Substitutions in a nanobody modelled against an Oceanospirillum YfcL family protein

The target is a YfcL family protein from Oceanospirillum, possibly a single domain of it. The site is a helical surface that mixes hydrophobic, polar and charged side chains, and the binder is a nanobody (VHH) of 126 residues.

Target sequence: MDSFIERADKLSHILREMEKSAAEDELFALGYLIPQLTLVAEYVEPQPHFDQCFTDWLEQVFADDKLSINDQKQIMTLWQSAIEKAGQ

Starting nanobody sequence: QVQLQESGGGLVAAGGSLRLSCAASGNLSNFYEVGWYRQAPGKERELVASIFINGFTIYADSVKGRFTISRDNAKNTVYLAMASLKPEDTAVYYCAAQDKGSYGSGVTSLETIDYWGQGTQVTVSS

Numbering runs sequentially along each chain and follows no antibody scheme. All structures are computed, and each reported effect rests on a model's assessment of the interface rather than on measurement.

In the starting model, the nanobody's CDR1 lies against target Lys73, Gln80, Ser81 and Glu84. CDR2 covers a region running from target Thr55 and Phe62 across to Gln80, with framework residues alongside at target Ile69 and Lys73. CDR3 reaches target Asp25, Glu26, Gln74, Thr77, Leu78 and Glu84. Each variant carries one substitution in the nanobody and is compared with the parent, the leading design at that point.

Val107Leu enlarges a CDR3 residue that has no consistent contact with the target. For this variant, the predicted strength of binding shrinks, and the starting design remains the parent. Leu107 only grazes target Gln74, while nanobody Ser109 and Leu110 lose their hydrogen bonds to target Asp25, and Leu110 leaves target Glu26. The larger side chain may shift the loop while offering little in return.

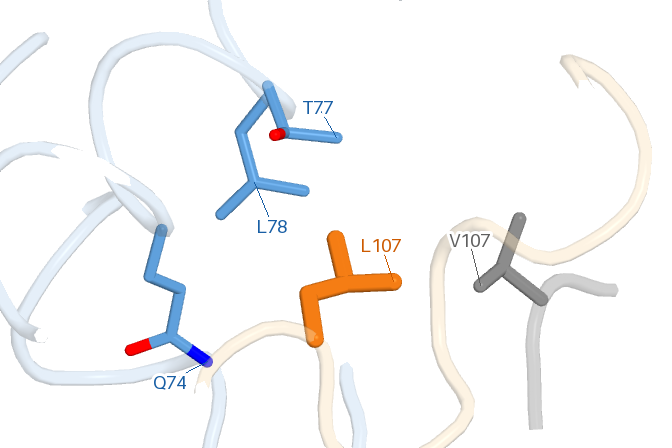
Val107Leu near target Gln74, Thr77 and Leu78, with the old binder overlaid on the new pose, the old side chain in gray, the new one in orange and target residues in blue. These views use one predicted model apiece and draw its polar contacts as dashes; the text follows the consensus of the predictions, so the two can differ.

Lys100Leu replaces a CDR3 lysine that rests against target Glu84 and forms a salt bridge with it. Set against the parent, this variant shows superior predicted binding and becomes the new parent. Leu100 makes no lasting target contact in this model. Nanobody Ile53 also loses touch with target Gln80, and nanobody Glu111 loses its hydrogen bond to target Gln74. The contacts do not explain the gain, although an exposed salt bridge often contributes little because both charges are already well hydrated.

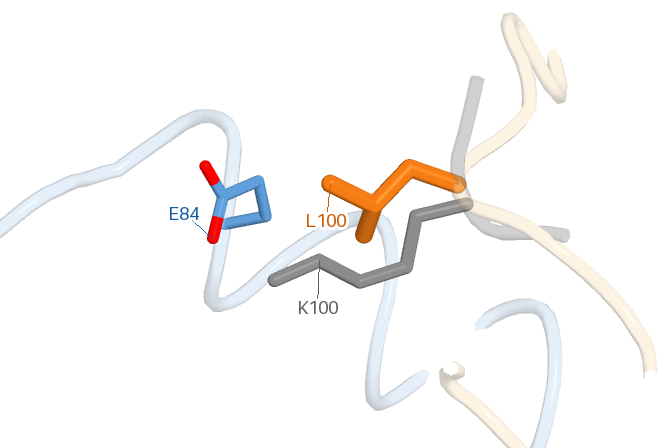
Lys100Leu shown with target Glu84.

Tyr59Asn alters a CDR2 residue that only brushes target Ile69. The change severely hurts predicted binding and is discarded. Asn59 brushes Ile69 just as lightly, so the contacts offer no explanation. The tyrosine may instead support the nanobody's own structure beside the binding surface.

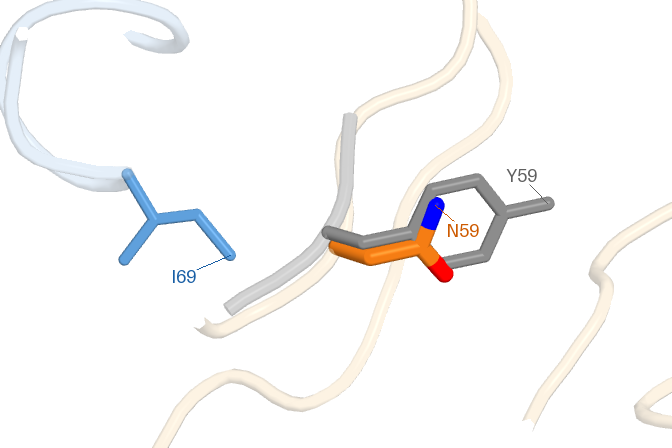
Tyr59Asn shown with target Ile69.

Tyr32Arg exchanges a CDR1 ring that lies against target Gln80 and Ser81 for a long, positive side chain. Predicted affinity turns out higher, and the substitution is carried forward with Lys100Leu. Arg32 runs along target Thr77 and Gln80 and forms a salt bridge with target Glu84, which probably accounts for some of the gain. Elsewhere, nanobody Glu33 regains a salt bridge with target Lys73, and nanobody Tyr103 trades contact with target Thr77 for a hydrogen bond to target Glu26. Contact between nanobody Phe52 and target Lys73 is lost, as is the hydrogen bond from nanobody Ser109 to target Asp25.

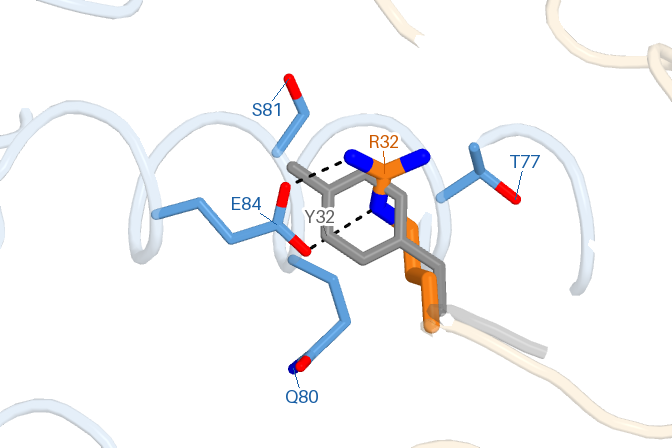
Tyr32Arg shown with target Thr77, Gln80, Ser81 and Glu84.

Phe52Met puts a flexible hydrophobic chain in place of a CDR2 ring that rests on target Met76. It leaves the nanobody a far weaker binder in the prediction and is not kept. The model cannot place the variant reliably, so no new contacts can be described. Hydrophobicity alone seems insufficient here, and the rigid, flat shape of the ring may matter.

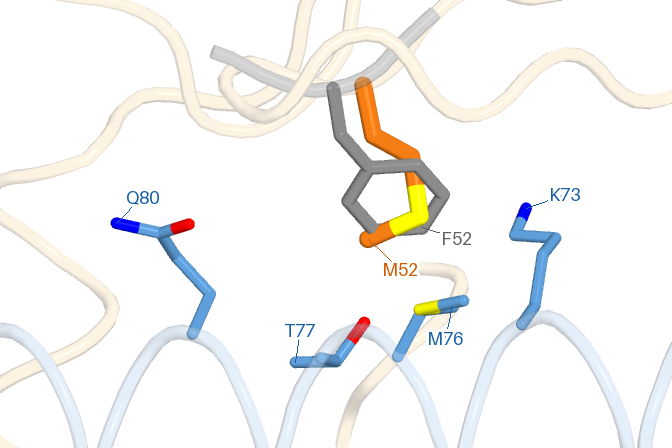
Phe52Met shown with target Lys73, Met76, Thr77 and Gln80.

Phe56Arg replaces another CDR2 ring, which sits against target Thr55, Glu59, Phe62 and Met76. The computed strength of binding shrinks sharply, and the parent stands. No trustworthy arrangement of the complex emerges. Although arginine could in principle pair with target Glu59, it is probably a poor substitute for an aromatic ring against Phe62 and Met76.

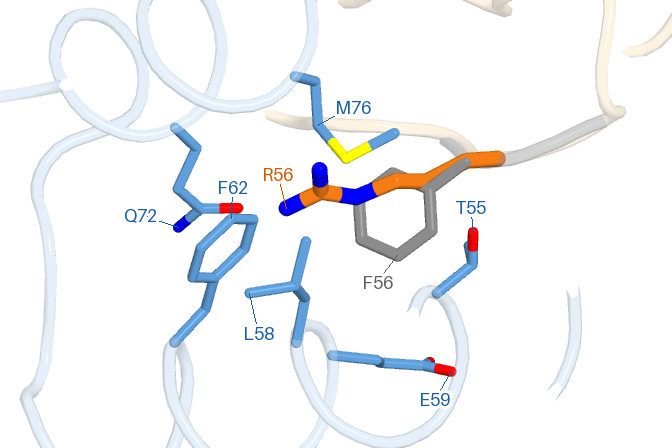
Phe56Arg overlaid on the parent's pose, with target Thr55, Leu58, Glu59, Phe62, Gln72 and Met76.

Val107Leu is now made in the parent carrying Tyr32Arg and Lys100Leu, where the valine still has no regular target partner. Predicted binding is practically indistinguishable from that of the parent, which is retained. Leu107 this time lies against target Asp25, an acidic residue that has little to offer a hydrocarbon side chain. The cost of this substitution appears to depend on the surrounding sequence, but neither background benefits.

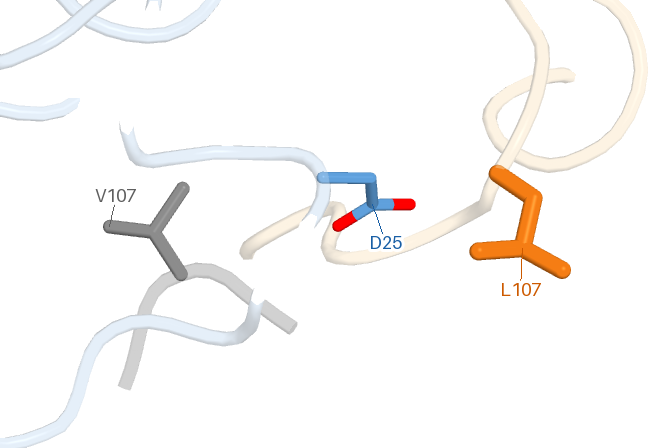
Val107Leu near target Asp25, with the old binder overlaid on the new pose.

Ile58Ala trims a CDR2 side chain that contacts target Ile69, Gln72 and Lys73. The change helps predicted binding, and the variant becomes the parent. Ala58 still meets Ile69 and Gln72 but no longer touches Lys73. That lysine gains a hydrogen bond from nanobody framework Tyr37, and nanobody Phe52 now contacts both it and target Thr77. In exchange, nanobody Phe56 leaves target Thr55 and nanobody Ala60 leaves target Ile69. Removing bulk plausibly lets Lys73 settle among better partners.

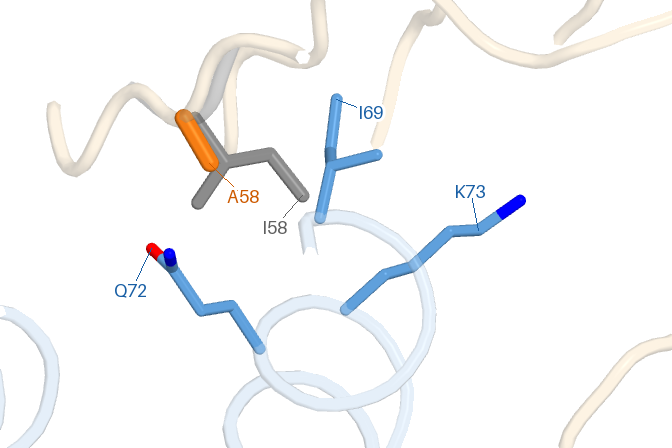
Ile58Ala shown with target Ile69, Gln72 and Lys73.

Phe56Leu substitutes a branched aliphatic side chain for the ring, which in this parent touches target Glu59, Phe62, Gln72 and Met76. Modelled affinity turns out much lower, and the substitution is dropped. The position of the nanobody on the target becomes uncertain. Since leucine is uncharged and hydrophobic, the result suggests a need for the reach or flat face of the ring.

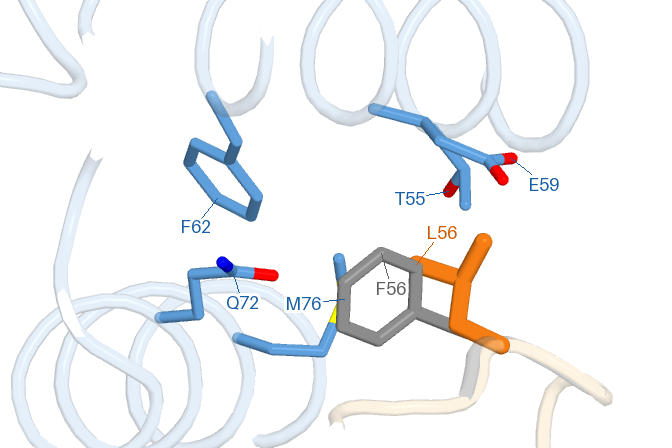
Phe56Leu overlaid on the parent's pose, with target Thr55, Glu59, Phe62, Gln72 and Met76.

Phe56Tyr adds a hydroxyl to the same ring, amid the same target residues. It leaves the nanobody about as good a binder by prediction, and the parent keeps phenylalanine. Tyr56 contacts target Thr55, Glu59, Phe62 and Met76 and forms a hydrogen bond with target Gln72. The ring appears to preserve the fit, while the new bond may only repay the cost of taking the hydroxyl out of water.

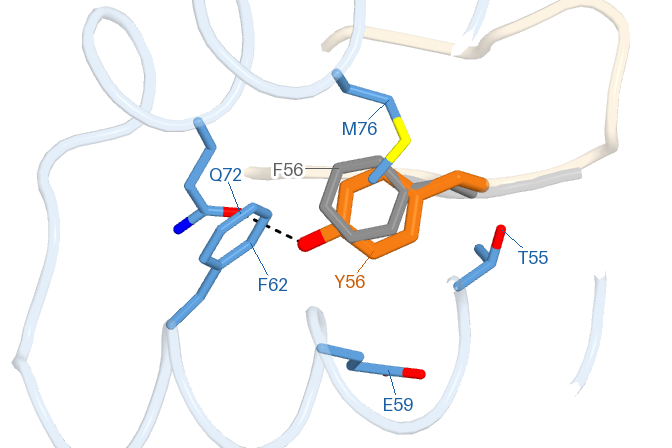
Phe56Tyr shown with target Thr55, Glu59, Phe62, Gln72 and Met76.

Phe52Asp introduces a short acidic side chain where the ring now spans target Lys73, Met76 and Thr77. The predicted strength of binding shrinks greatly, so the parent is unchanged. The model finds no dependable binding geometry. Any attraction to Lys73 presumably fails to make up for losing the ring and placing a charge beside Met76.

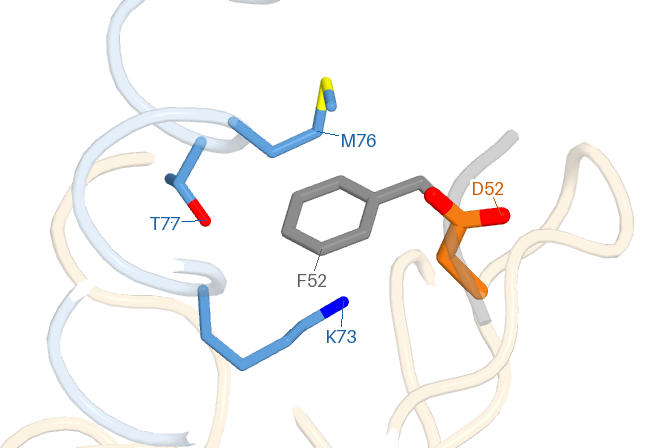
Phe52Asp shown with target Lys73, Met76 and Thr77.

Ser50Gly removes a small CDR2 side chain that has only marginal contact with target Ile69. Compared with the parent, the variant has inferior predicted binding and is set aside. Gly50 is equally peripheral. Nanobody Tyr103 gains contact with target Leu78, but nanobody Glu33 loses its close fit against target Lys73, Tyr37 loses its hydrogen bond to that lysine, and Leu110 loses its backbone bond to target Asp25. Serine may help to hold the nanobody surface around Lys73 in shape.

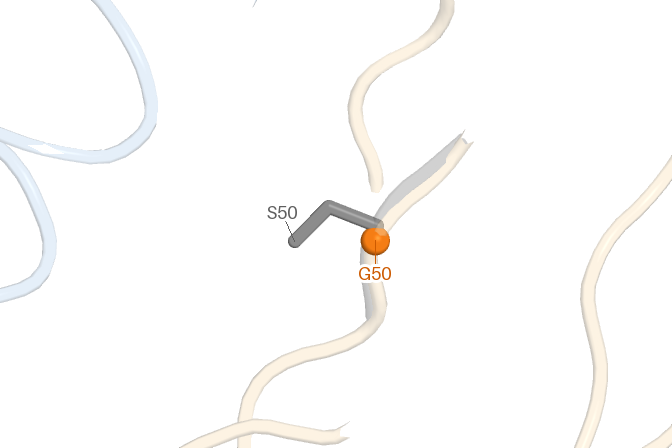
Ser50Gly, with no target residue near enough to be drawn.

Phe56Ile places a side chain branched close to the backbone where the ring meets target Glu59, Phe62, Gln72 and Met76. The change badly hurts predicted binding and is not adopted. As with leucine and arginine, the complex cannot be modelled with confidence. Only tyrosine has matched phenylalanine here, which points to a requirement for an aromatic ring.

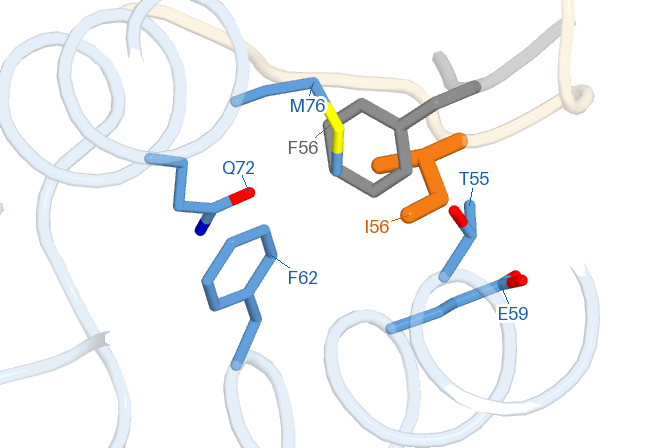
Phe56Ile shown with target Thr55, Glu59, Phe62, Gln72 and Met76.

Glu111Ser shortens and neutralizes a CDR3 residue that lies against target Gln74 and forms a hydrogen bond with it. Predicted affinity turns out essentially unchanged, and the parent is kept. Ser111 merely skims target Asp25 and Gln74. The original bond therefore seems to add little, perhaps because water can satisfy both partners about as well.

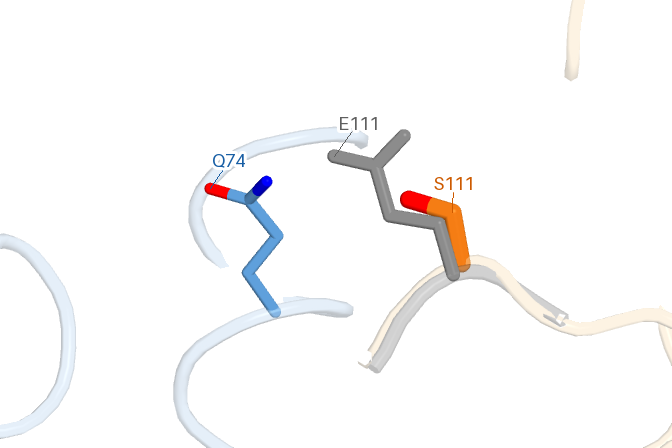
Glu111Ser shown with target Gln74.

Leu100Trp enlarges the CDR3 leucine introduced earlier, which in this parent touches target Glu84. It leaves the nanobody a weaker binder in the model, and leucine stays. Trp100 also touches Glu84, and hydrogen bonds appear from nanobody Gln98 to target Thr77 and from nanobody Ser109 to target Asp25. These added contacts do not account for the decline. Both lysine and tryptophan have fared worse than leucine, so a neutral side chain of moderate size may suit this position.

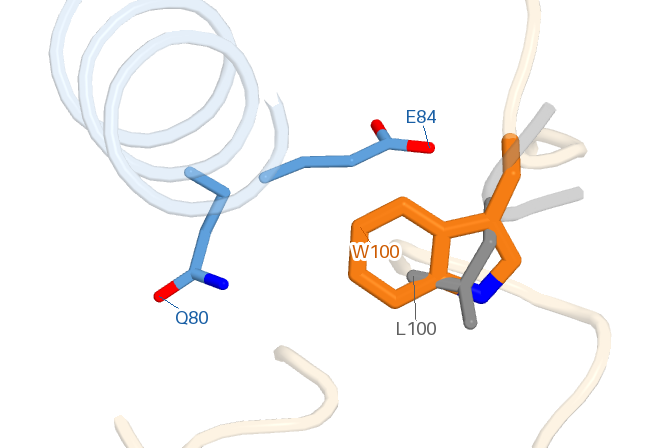
Leu100Trp shown with target Gln80 and Glu84.

Phe52Ile sets a compact hydrophobic residue in place of the ring over target Lys73, Met76 and Thr77. The expected strength of binding shrinks steeply, and the variant is discarded. Its placement on the target is unreliable. Together with the methionine and aspartate variants, this suggests that a broad, flat side chain is needed to cover this stretch of helix.

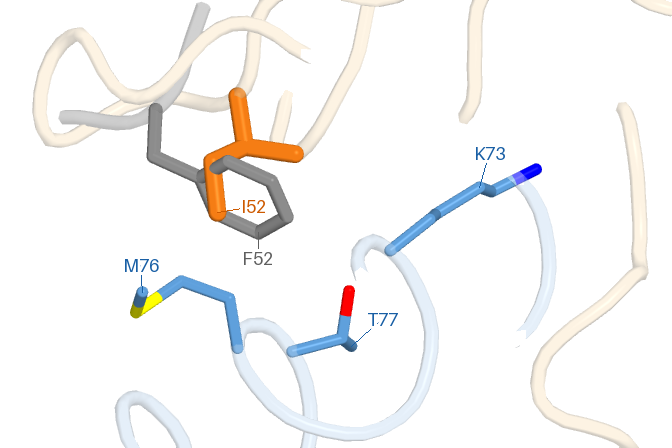
Phe52Ile shown with target Lys73, Met76 and Thr77.

Leu110Glu puts a charge on a CDR3 residue that contacts target Asp25, Gln74, Thr77 and Leu78 and bonds to Asp25 through its backbone. Its predicted binding is hard to distinguish from that of the parent, which remains in place. Glu110 has no persistent target contact. Nanobody Tyr103 moves from target Glu26 to Lys85, and nanobody Glu111 loses its bond to target Gln74. Meanwhile nanobody Val107 reaches target Glu26, and the backbone of nanobody Gly101 bonds to target Glu84. The loop seems to compensate by rearranging.

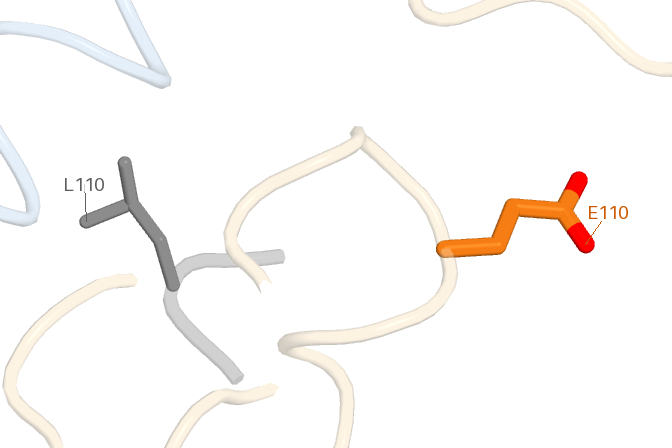
Leu110Glu, with the old binder overlaid on the new pose and no target residue near enough to be drawn.

Glu33Arg reverses the charge of a CDR1 residue that lies against target Lys73 in a salt bridge. The change greatly hurts predicted binding and is rejected. The model no longer settles on a credible complex. Arginine would face a like charge and add bulk where several nanobody residues surround the lysine, and either effect could disrupt the fit.

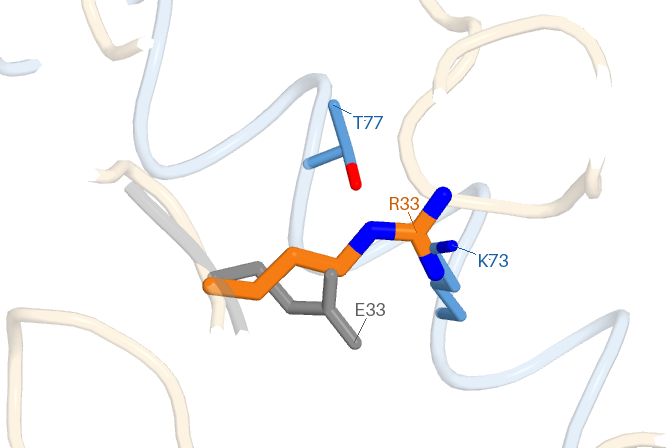
Glu33Arg overlaid on the parent's pose, with target Lys73 and Thr77.

Tyr103Arg replaces a CDR3 ring that touches target Glu26 and Ser81 and forms a hydrogen bond with Glu26. Computed affinity turns out about the same, and tyrosine is retained. Despite the nearby acid, Arg103 finds no stable partner. Nanobody Leu110 loses its contacts with target Thr77 and Leu78 and its backbone bond to target Asp25, while nanobody Gln98 bonds to target Thr77 and the Gly101 backbone to target Glu84. Again, CDR3 appears able to exchange one set of contacts for another.

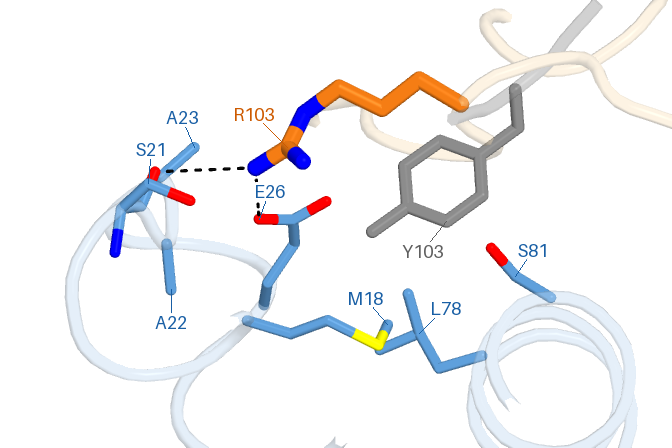
Tyr103Arg shown with target Met18, Ser21, Ala22, Ala23, Glu26, Leu78 and Ser81.

The best design overall carries Tyr32Arg, Ile58Ala and Lys100Leu. Its predicted binding is far better than that of the starting nanobody, and its interface is modelled with confidence.

Final nanobody sequence: QVQLQESGGGLVAAGGSLRLSCAASGNLSNFREVGWYRQAPGKERELVASIFINGFTAYADSVKGRFTISRDNAKNTVYLAMASLKPEDTAVYYCAAQDLGSYGSGVTSLETIDYWGQGTQVTVSS

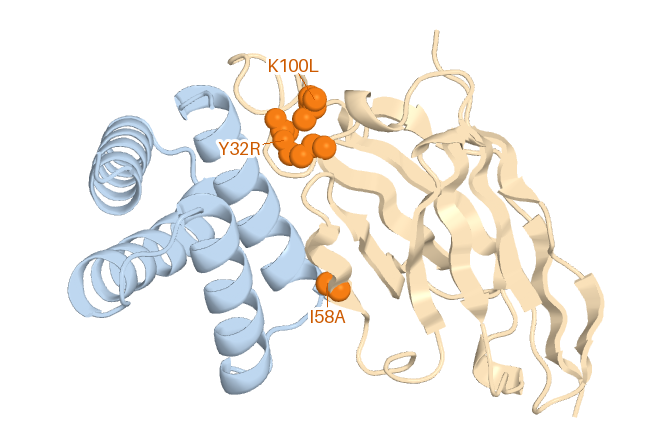
The whole final complex, with the target in pale blue, the nanobody in pale orange and the side chains that differ from the start as orange spheres.

Against this target, the predictions favor an interface carried by CDR1 and CDR2. Nanobody position 52 prefers phenylalanine over target Lys73, Met76 and Thr77, and position 56 needs an aromatic ring, phenylalanine or tyrosine, against target Phe62 and Met76. Target Lys73 is best served by glutamate at nanobody position 33 and a small residue at 58, which appears to leave room for a hydrogen bond from nanobody Tyr37. Arginine at position 32 suits target Glu84, and leucine is preferred at position 100.

The predictions argue against aliphatic or charged replacements for either CDR2 ring, a positive charge facing target Lys73, and lysine or tryptophan at position 100. They also favor keeping nanobody Ser50 and Tyr59, even though both scarcely reach the target. CDR3 positions 103, 110 and 111 each tolerate the substitution tested, and leucine at 107 is neutral at best, so no individual contact from this part of the loop appears essential.